User: How can a binder cover exposed hydrophobic side chains while also satisfying the charged and polar groups around them? That is the problem at this site on a DUF2511 domain-containing protein from Enterobacterales.

Target sequence: MPMKKLLSVLLLTLISSQSFASEVITVSRREIGKQQWPLTREEIMLRCDKDGGLFAINDSTLMQYPLNAIAQQNVDQRKNQGQPISLIQADDPQQPGKKMNLSPLTSRAQALCGQ

Starting minibinder, 81 residues: DEEIRKKIKEAFVKKSLEYLEKGQEEAKKNEKKFEKVKQEALDFLKESKKEFEKLDDEELEEYHKKLSKVFKKRFDKILSQ

Predicted complex (target, then binder):
């Protein structure tokens, strides 16, 4: 491989790795599993803001749903628009009157932070 | 392929949220401008989903490279008013 091509490939690899940091990702009921999936929707997008705020996003309406205290504070202060995640959170069939655990989503969103 | 299409949609949503945040800042002075930015983002998302179905993988990669320019062209007028 000529030296110029090798250097170009190395630079593109570095740029590509950094450009995927702090991305919006899509998670689905199929990927997470029916037993753990906590939403009434089939898919949701997730992101972590620079300040550590975690959001779920409906990609059809662009509505955001705060997943942690940082994101909730940003919504309360009108830095972001958002609605309570409980509006799209499924009931827990094993605990009547309670909502499904959000940790499958918050864990995945947390992994995006600092990327 | 499916991975490229997923990445384009994610990038499109990320860009849309960036412009909604810009509109949110302007809304502190003019609520009408935020609503215009929001409606334009929703319209653009709907149109782009249809367009993306027609594009092949190379065309989607070219679109992805120009995403910031495409959004700027679409939103600059609304944000400058």
């Amino acid at each position: 491989m000529p030296m110029k091509k090798l250097l170009s490939v190395l630079l593109l690899t570095l740029i590509s790795s950094q450009s995927f940091a702090s991305e919006v990702i899509t998670v689905s009921r199929r990927e997470i599993g029916k037993q753990q999936w906590p939403l009434t929707r089939e898919e949701i997008m997730l992101r972590c803001d620079k300040d550590g705020g975690l959001f779920a996003i409906n990609d059809s309406t662009l509505m955001q749903y705060p997943l942690n205290a940082i994101a909730q504070q940003n919504v309360d202060q009108r830095k972001n628009q958002g609605q309570p995640i409980s509006l799209i959170q499924a009931d827990d069939p094993q605990q009547p009157g309670k909502k499904m655990n959000l940790s499958p989503l918050t864990s995945r969103a947390q992994a995006l932070c600092g990327q | 392929d499916e991975e490229i299409r997923k990445k384009i949609k994610e990038a499109f949503v990320k860009k849309s949220l960036e412009y909604l945040e810009k509109g949110q800042e302007e809304a502190k002075k003019n609520e009408k401008k935020f609503e215009k930015v929001k409606q334009e983002a929703l319209d653009f998302l709907k149109e782009s989903k249809k367009e993306f179905e027609k594009l092949d993988d190379e065309e989607l990669e070219e679109y992805h490279k120009k995403l910031s320019k495409v959004f700027k062209k679409r939103f600059d007028k609304i944000l400058s008013q």

Reply: Each variant is compared with the parent sequence, the best design so far, and its edits carry forward only if it improves on that parent. All structures and effects on binding here are computed, not measured.

User: What do K14->T, L20->I and K49->H do to the binder?

Reply: They are predicted to be deleterious. In the parent, K14 rests against target V24, L20 meets target L62, and K49 grazes target D59 and S60. The variant cannot be placed reliably, so the cause is unclear.

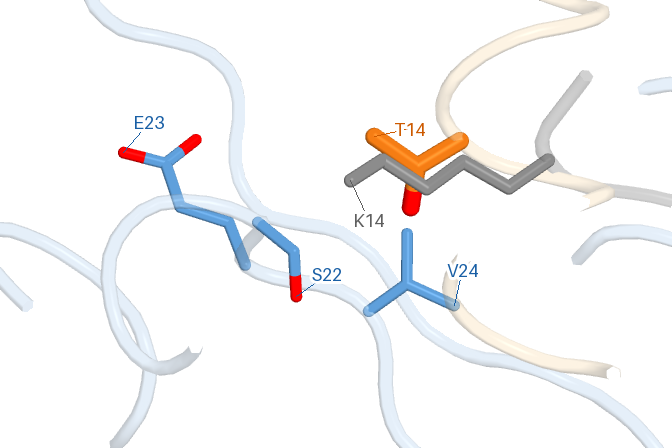
K14->T near target S22, E23 and V24, with the old side chain gray, the new one orange and target residues blue. Only one of the repeated predictions is pictured each time, with dashes for its possible hydrogen bonds; the text follows the consensus of the predictions, so the two can differ.

User: What about K6->S, E10->I and V13->F?

Reply: The calculation disfavors them, and the pose is uncertain. Serine cannot keep K6's salt bridge to target E31, nor isoleucine E10's hydrogen bonds to target T26. Phenylalanine may also crowd V13's place among target M45, D59 and L62.

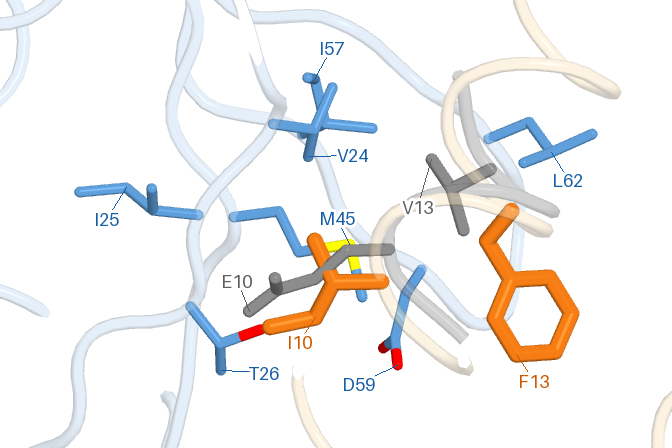
V13->F and E10->I laid onto the parent pose, near target T26, M45 and L62.

User: And K14->A, A41->V and E47->D?

Reply: These are predicted to be neutral. The pose shifts, but alanine still touches target V24, position 41 still skims target L62, and position 47 stays off the interface.

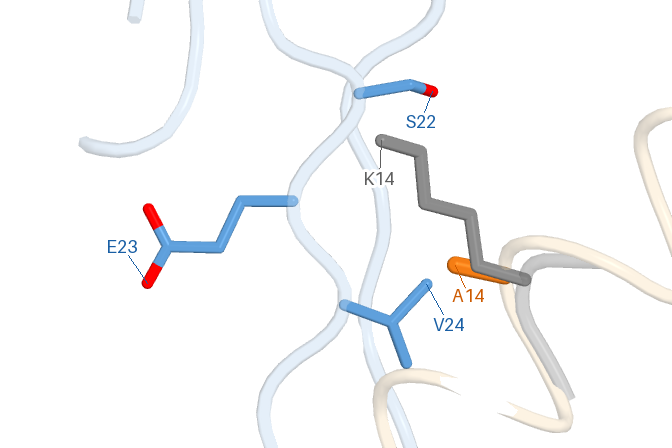
K14->A beside target S22, E23 and V24.

User: How do K7->F, L20->V and E21->H fare?

Reply: Predicted binding is about unchanged. K7 has no stable contact to lose, while E21's salt bridge to target R47 may be dispensable, though no dependable pose confirms this.

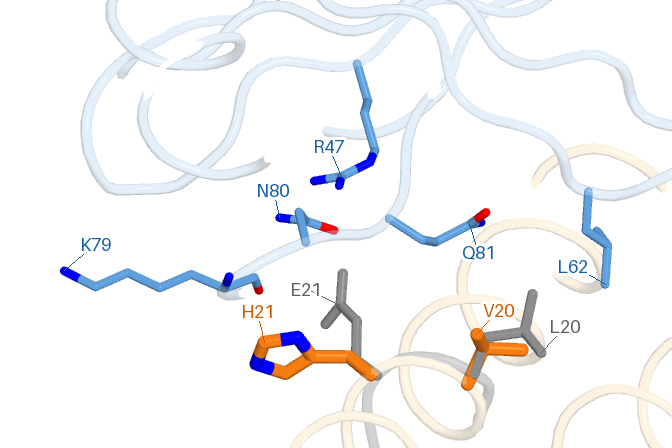
E21->H and L20->V near target R47, L62 and N80.

User: What happens with S16->L and E26->L?

Reply: They are expected to enhance affinity, and both carry forward. Leucine 16 keeps serine's contact with target L62, plausibly offering a better hydrophobic match, while position 26 stays clear of the target. The binder shifts, pairing K14 with target E23 and breaking binder E31's salt bridge to target R78. Neither edit is tested alone.

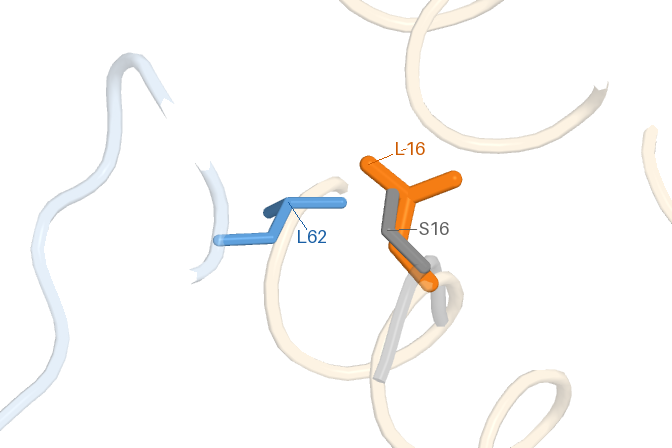
S16->L beside target L62.

User: What about K6->R, K49->L and L67->M?

Reply: This variant is predicted to bind worse. Arginine adds a salt bridge to target E31, but leucine loses K49's hydrogen bond to the backbone of target D59, which may outweigh the gain. Position 67 makes no lasting contact either way.

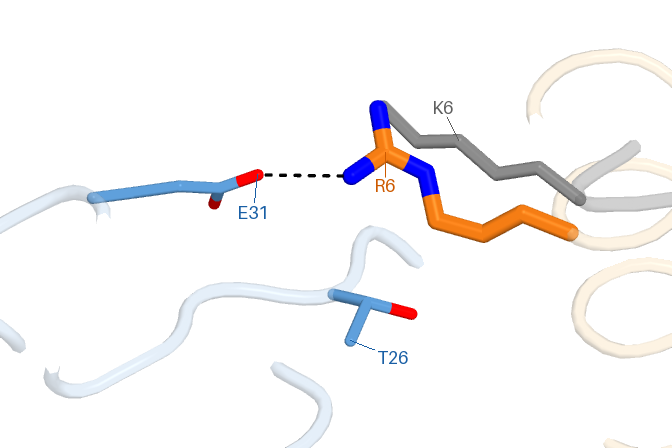
K6->R near target T26 and E31.

User: Suppose K49->L comes with K9->L and L42->G?

Reply: That is predicted to diminish binding. There is no trustworthy pose, but the edits remove both lysines' polar links to target D59 and the leucine lying against target T61 and L62. Glycine may also loosen the second helix.

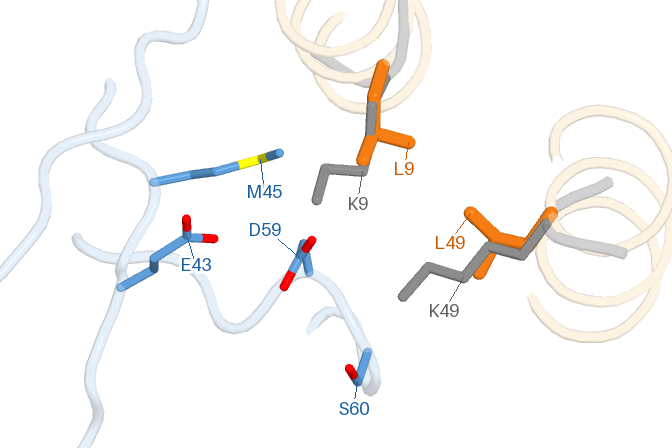
K9->L and K49->L laid onto the parent pose, near target M45, D59 and S60.

User: And E10->Q, K14->L and E21->K?

Reply: The predicted effect is neutral. Glutamine retains a hydrogen bond to target T26, though not to its backbone. The salt bridges to target E23 and R47 disappear, while leucine 14 lies against target V24 and R47, perhaps compensating.

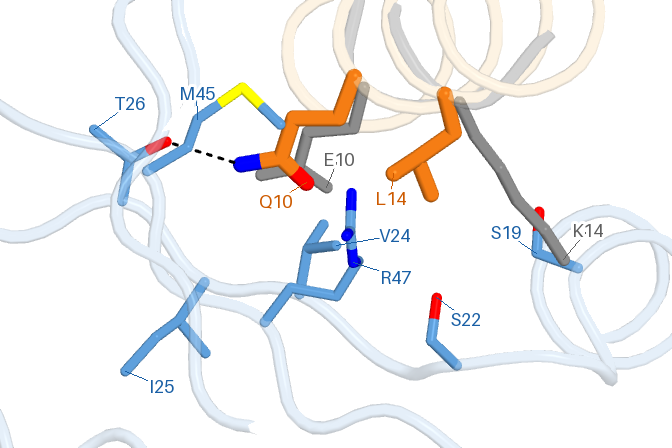
E10->Q and K14->L near target V24, T26 and R47.

User: What do D56->G and K77->E do?

Reply: They are strongly disfavored by the calculation. Neither D56, in a loop, nor K77, in the third helix, steadily touches the target in the parent, and the variant's placement is uncertain. Contacts do not explain this result.

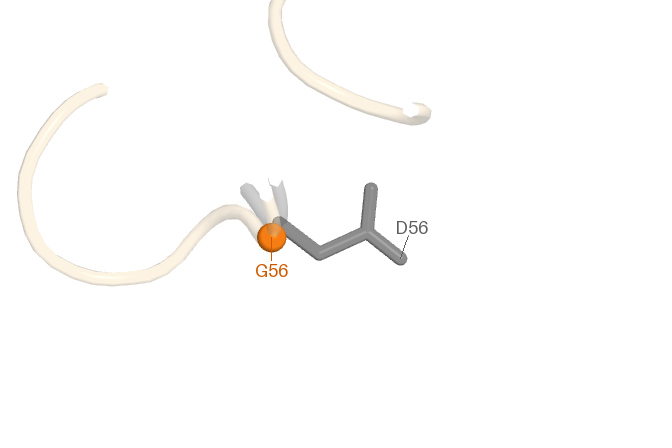
D56->G laid onto the parent pose, with no target residue close enough to draw.

User: How about K9->R, E10->D and L45->A?

Reply: They are expected to reduce affinity sharply. Without a reliable pose, reasons are tentative: aspartate may be too short to reach target T26, alanine offers less surface to target S60 and L62, and arginine may fit differently beside target M45 and D59.

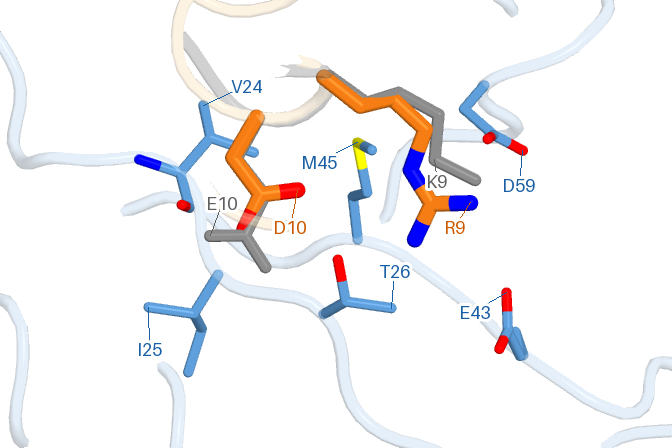
E10->D and K9->R laid onto the parent pose, near target T26, M45 and D59.

User: And E10->L, Q24->Y and K38->Q?

Reply: These are predicted to be deleterious. Leucine reaches target M45 and tyrosine target Q81, but the hydrogen bonds to target T26 and the R78 backbone are lost. Position 38 remains marginal. The added packing may not repay the missing polar bonds.

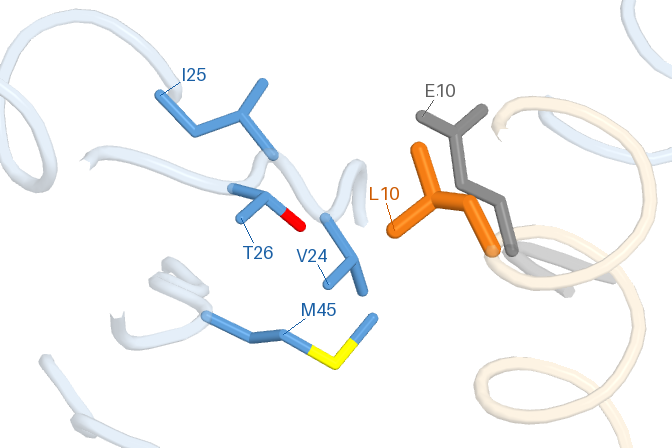
E10->L among target V24, I25, T26 and M45.

User: What comes of K14->V, E21->Q and F34->T?

Reply: They are predicted to boost binding greatly, giving a new parent sequence. Valine keeps target V24 but gives up the salt bridge to target E23, and position 34 leaves target Q81. Glutamine settles against target N80, losing the salt bridge to target R47 but also the repulsion from target D49.

The binder shifts, bringing I8 onto target S8 and A11 onto target I15, while L42 leaves target T61 and L62. This new seating may matter more than any single edit.

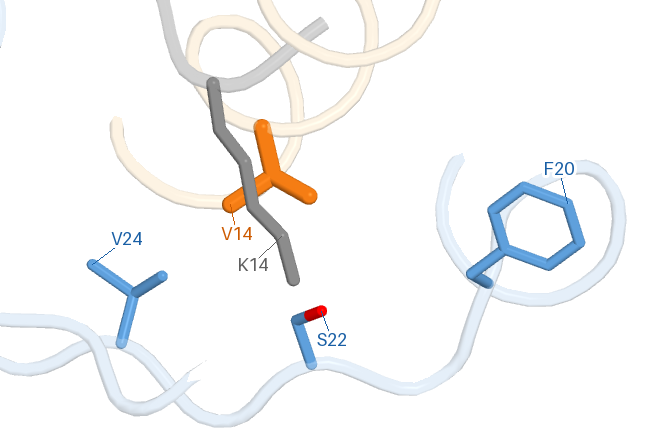
K14->V near target F20, S22 and V24.

User: What about V13->L, L16->I and I78->A?

Reply: This variant is predicted to bind far worse. Position 13 keeps target M45 but trades target L62 for D59, isoleucine 16 still meets target L62, and alanine loses target Q81. Binder K7 also leaves target L12, suggesting that the reshaped side chains disturb the first helix's fit.

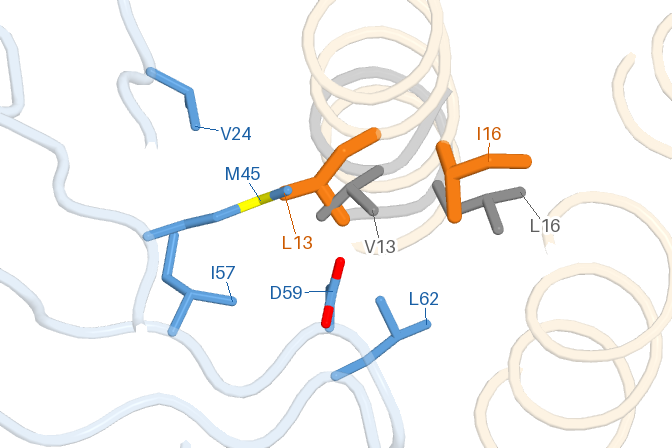
V13->L and L16->I near target M45, D59 and L62.

User: And V14->K with D56->G and K77->E?

Reply: These are predicted to be beneficial, and all three carry forward. Lysine restores the salt bridge to target E23 while keeping target V24. G56 only brushes target K4, as E77 does target Q81. Elsewhere, E18 gains a hydrogen bond to target S19, and Q21 one to target D49. The last two edits are strongly disfavored on an earlier parent, so their effect seems to depend on context.

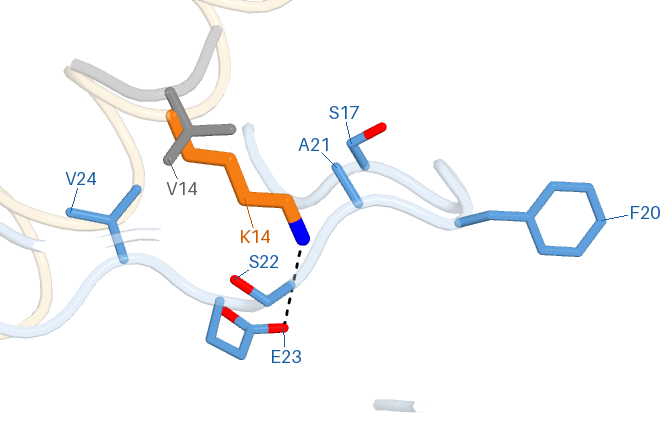
V14->K near target S22, E23 and V24.

User: How do K15->F, L17->E and V70->Y fare?

Reply: The calculation strongly disfavors them, and gives no dependable pose. K15 is peripheral, but L17 sits against target I57 and Q64, where burying a charge is probably costly. Tyrosine may also overfill V70's place by target T61 and L62.

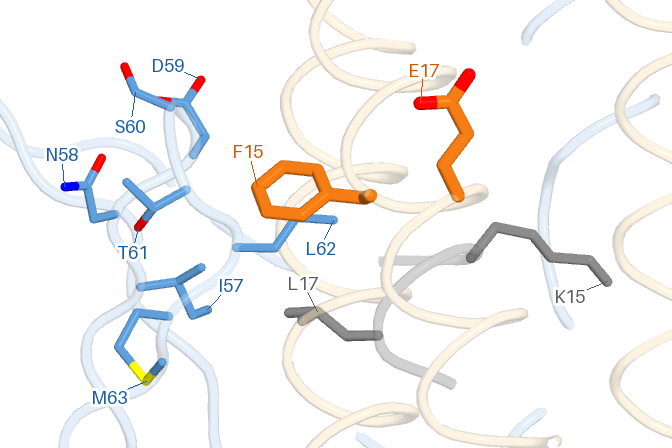
L17->E and K15->F laid onto the parent pose, near target I57 and L62.

User: What about K9->Y, E10->W and F44->V?

Reply: They are expected to reduce affinity. Tyrosine gains a hydrogen bond to target D59, and tryptophan keeps one to target T26 but loses the backbone bond. Valine no longer reaches target I15, and in the shifted pose K7 and I8 leave target L12 and S8, respectively. Local gains may come at the expense of that target helix.

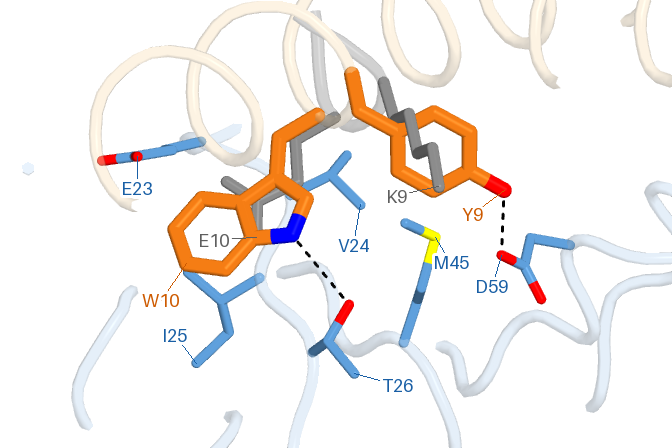
E10->W and K9->Y near target V24, T26, M45 and D59.

User: And Q24->H, E51->D and I78->T?

Reply: They are predicted to be neutral. Histidine preserves the hydrogen bond to the backbone of target R78, threonine swaps packing for a hydrogen bond with target Q81, and aspartate largely withdraws from target L11. Gains and losses apparently balance.

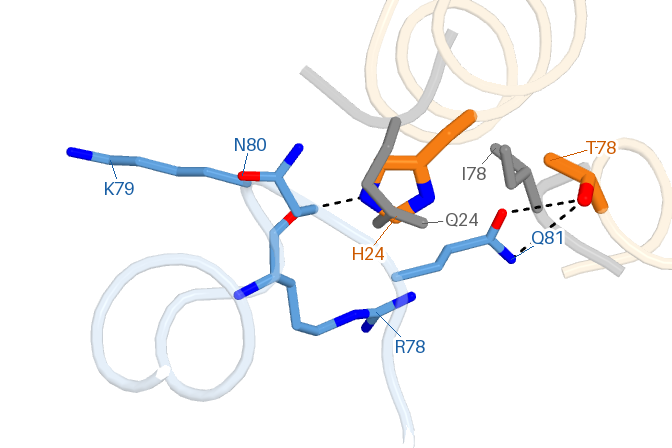
Q24->H and I78->T near target R78, N80 and Q81.

User: What do K6->N and V13->F do?

Reply: They are predicted to diminish binding greatly. Asparagine loses target T26 and the salt bridge to target E31. Phenylalanine extends beyond target M45 to I57, D59 and L62, yet binder E10 loses its packing against target V24 and I25. The ring may wedge the helix away, although its effect cannot be separated from the loss of K6.

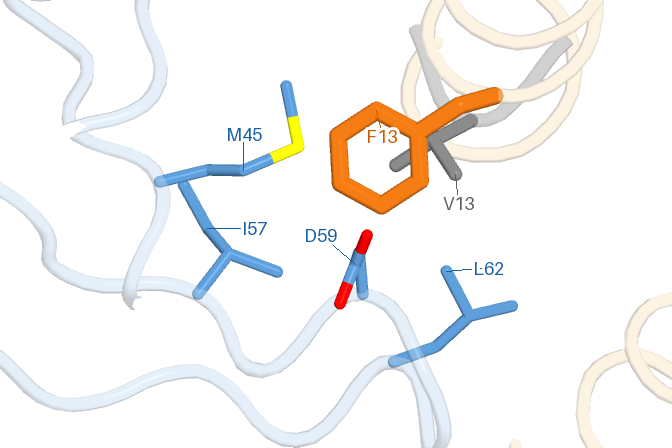
V13->F among target M45, I57, D59 and L62.

User: Which design ranks best overall?

Reply: It carries S16->L, E21->Q, E26->L, F34->T, D56->G and K77->E, with K14 restored, and is predicted to bind far better than the start.

Its sequence: DEEIRKKIKEAFVKKLLEYLQKGQELAKKNEKKTEKVKQEALDFLKESKKEFEKLGDEELEEYHKKLSKVFKKRFDEILSQ

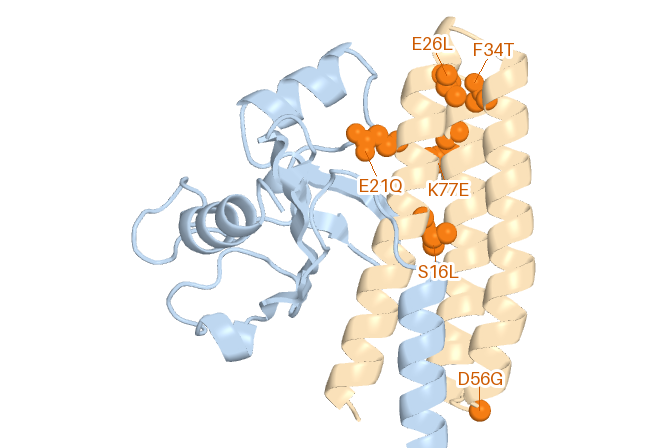
The final complex, with the target pale blue, the binder pale orange and side chains that differ from the start as orange spheres.

User: What does this target want from a binder?

Reply: The predictions favor a first helix with a hydrophobic center: compact V13 against target M45, L17 against target I57, and L16 and L20 against target L62. Binder I8, A11, F44, F52 and L55 cover the target's helix from L7 to I15, while L67, V70 and F71 also meet target L62.

Around that center, they favor matched polar partners: K6 for target E31, E10 for target T26, neutral Q21 for target D49, and a hydrogen-bond donor at 24 for the backbone of target R78. Position 14 tolerates several side chains, with lysine also pairing with target E23.

Because the edits come in groups, each warning is an inference, but the predictions disfavor enlarging V13, charging L17, replacing K6, and making E10 shorter or hydrophobic.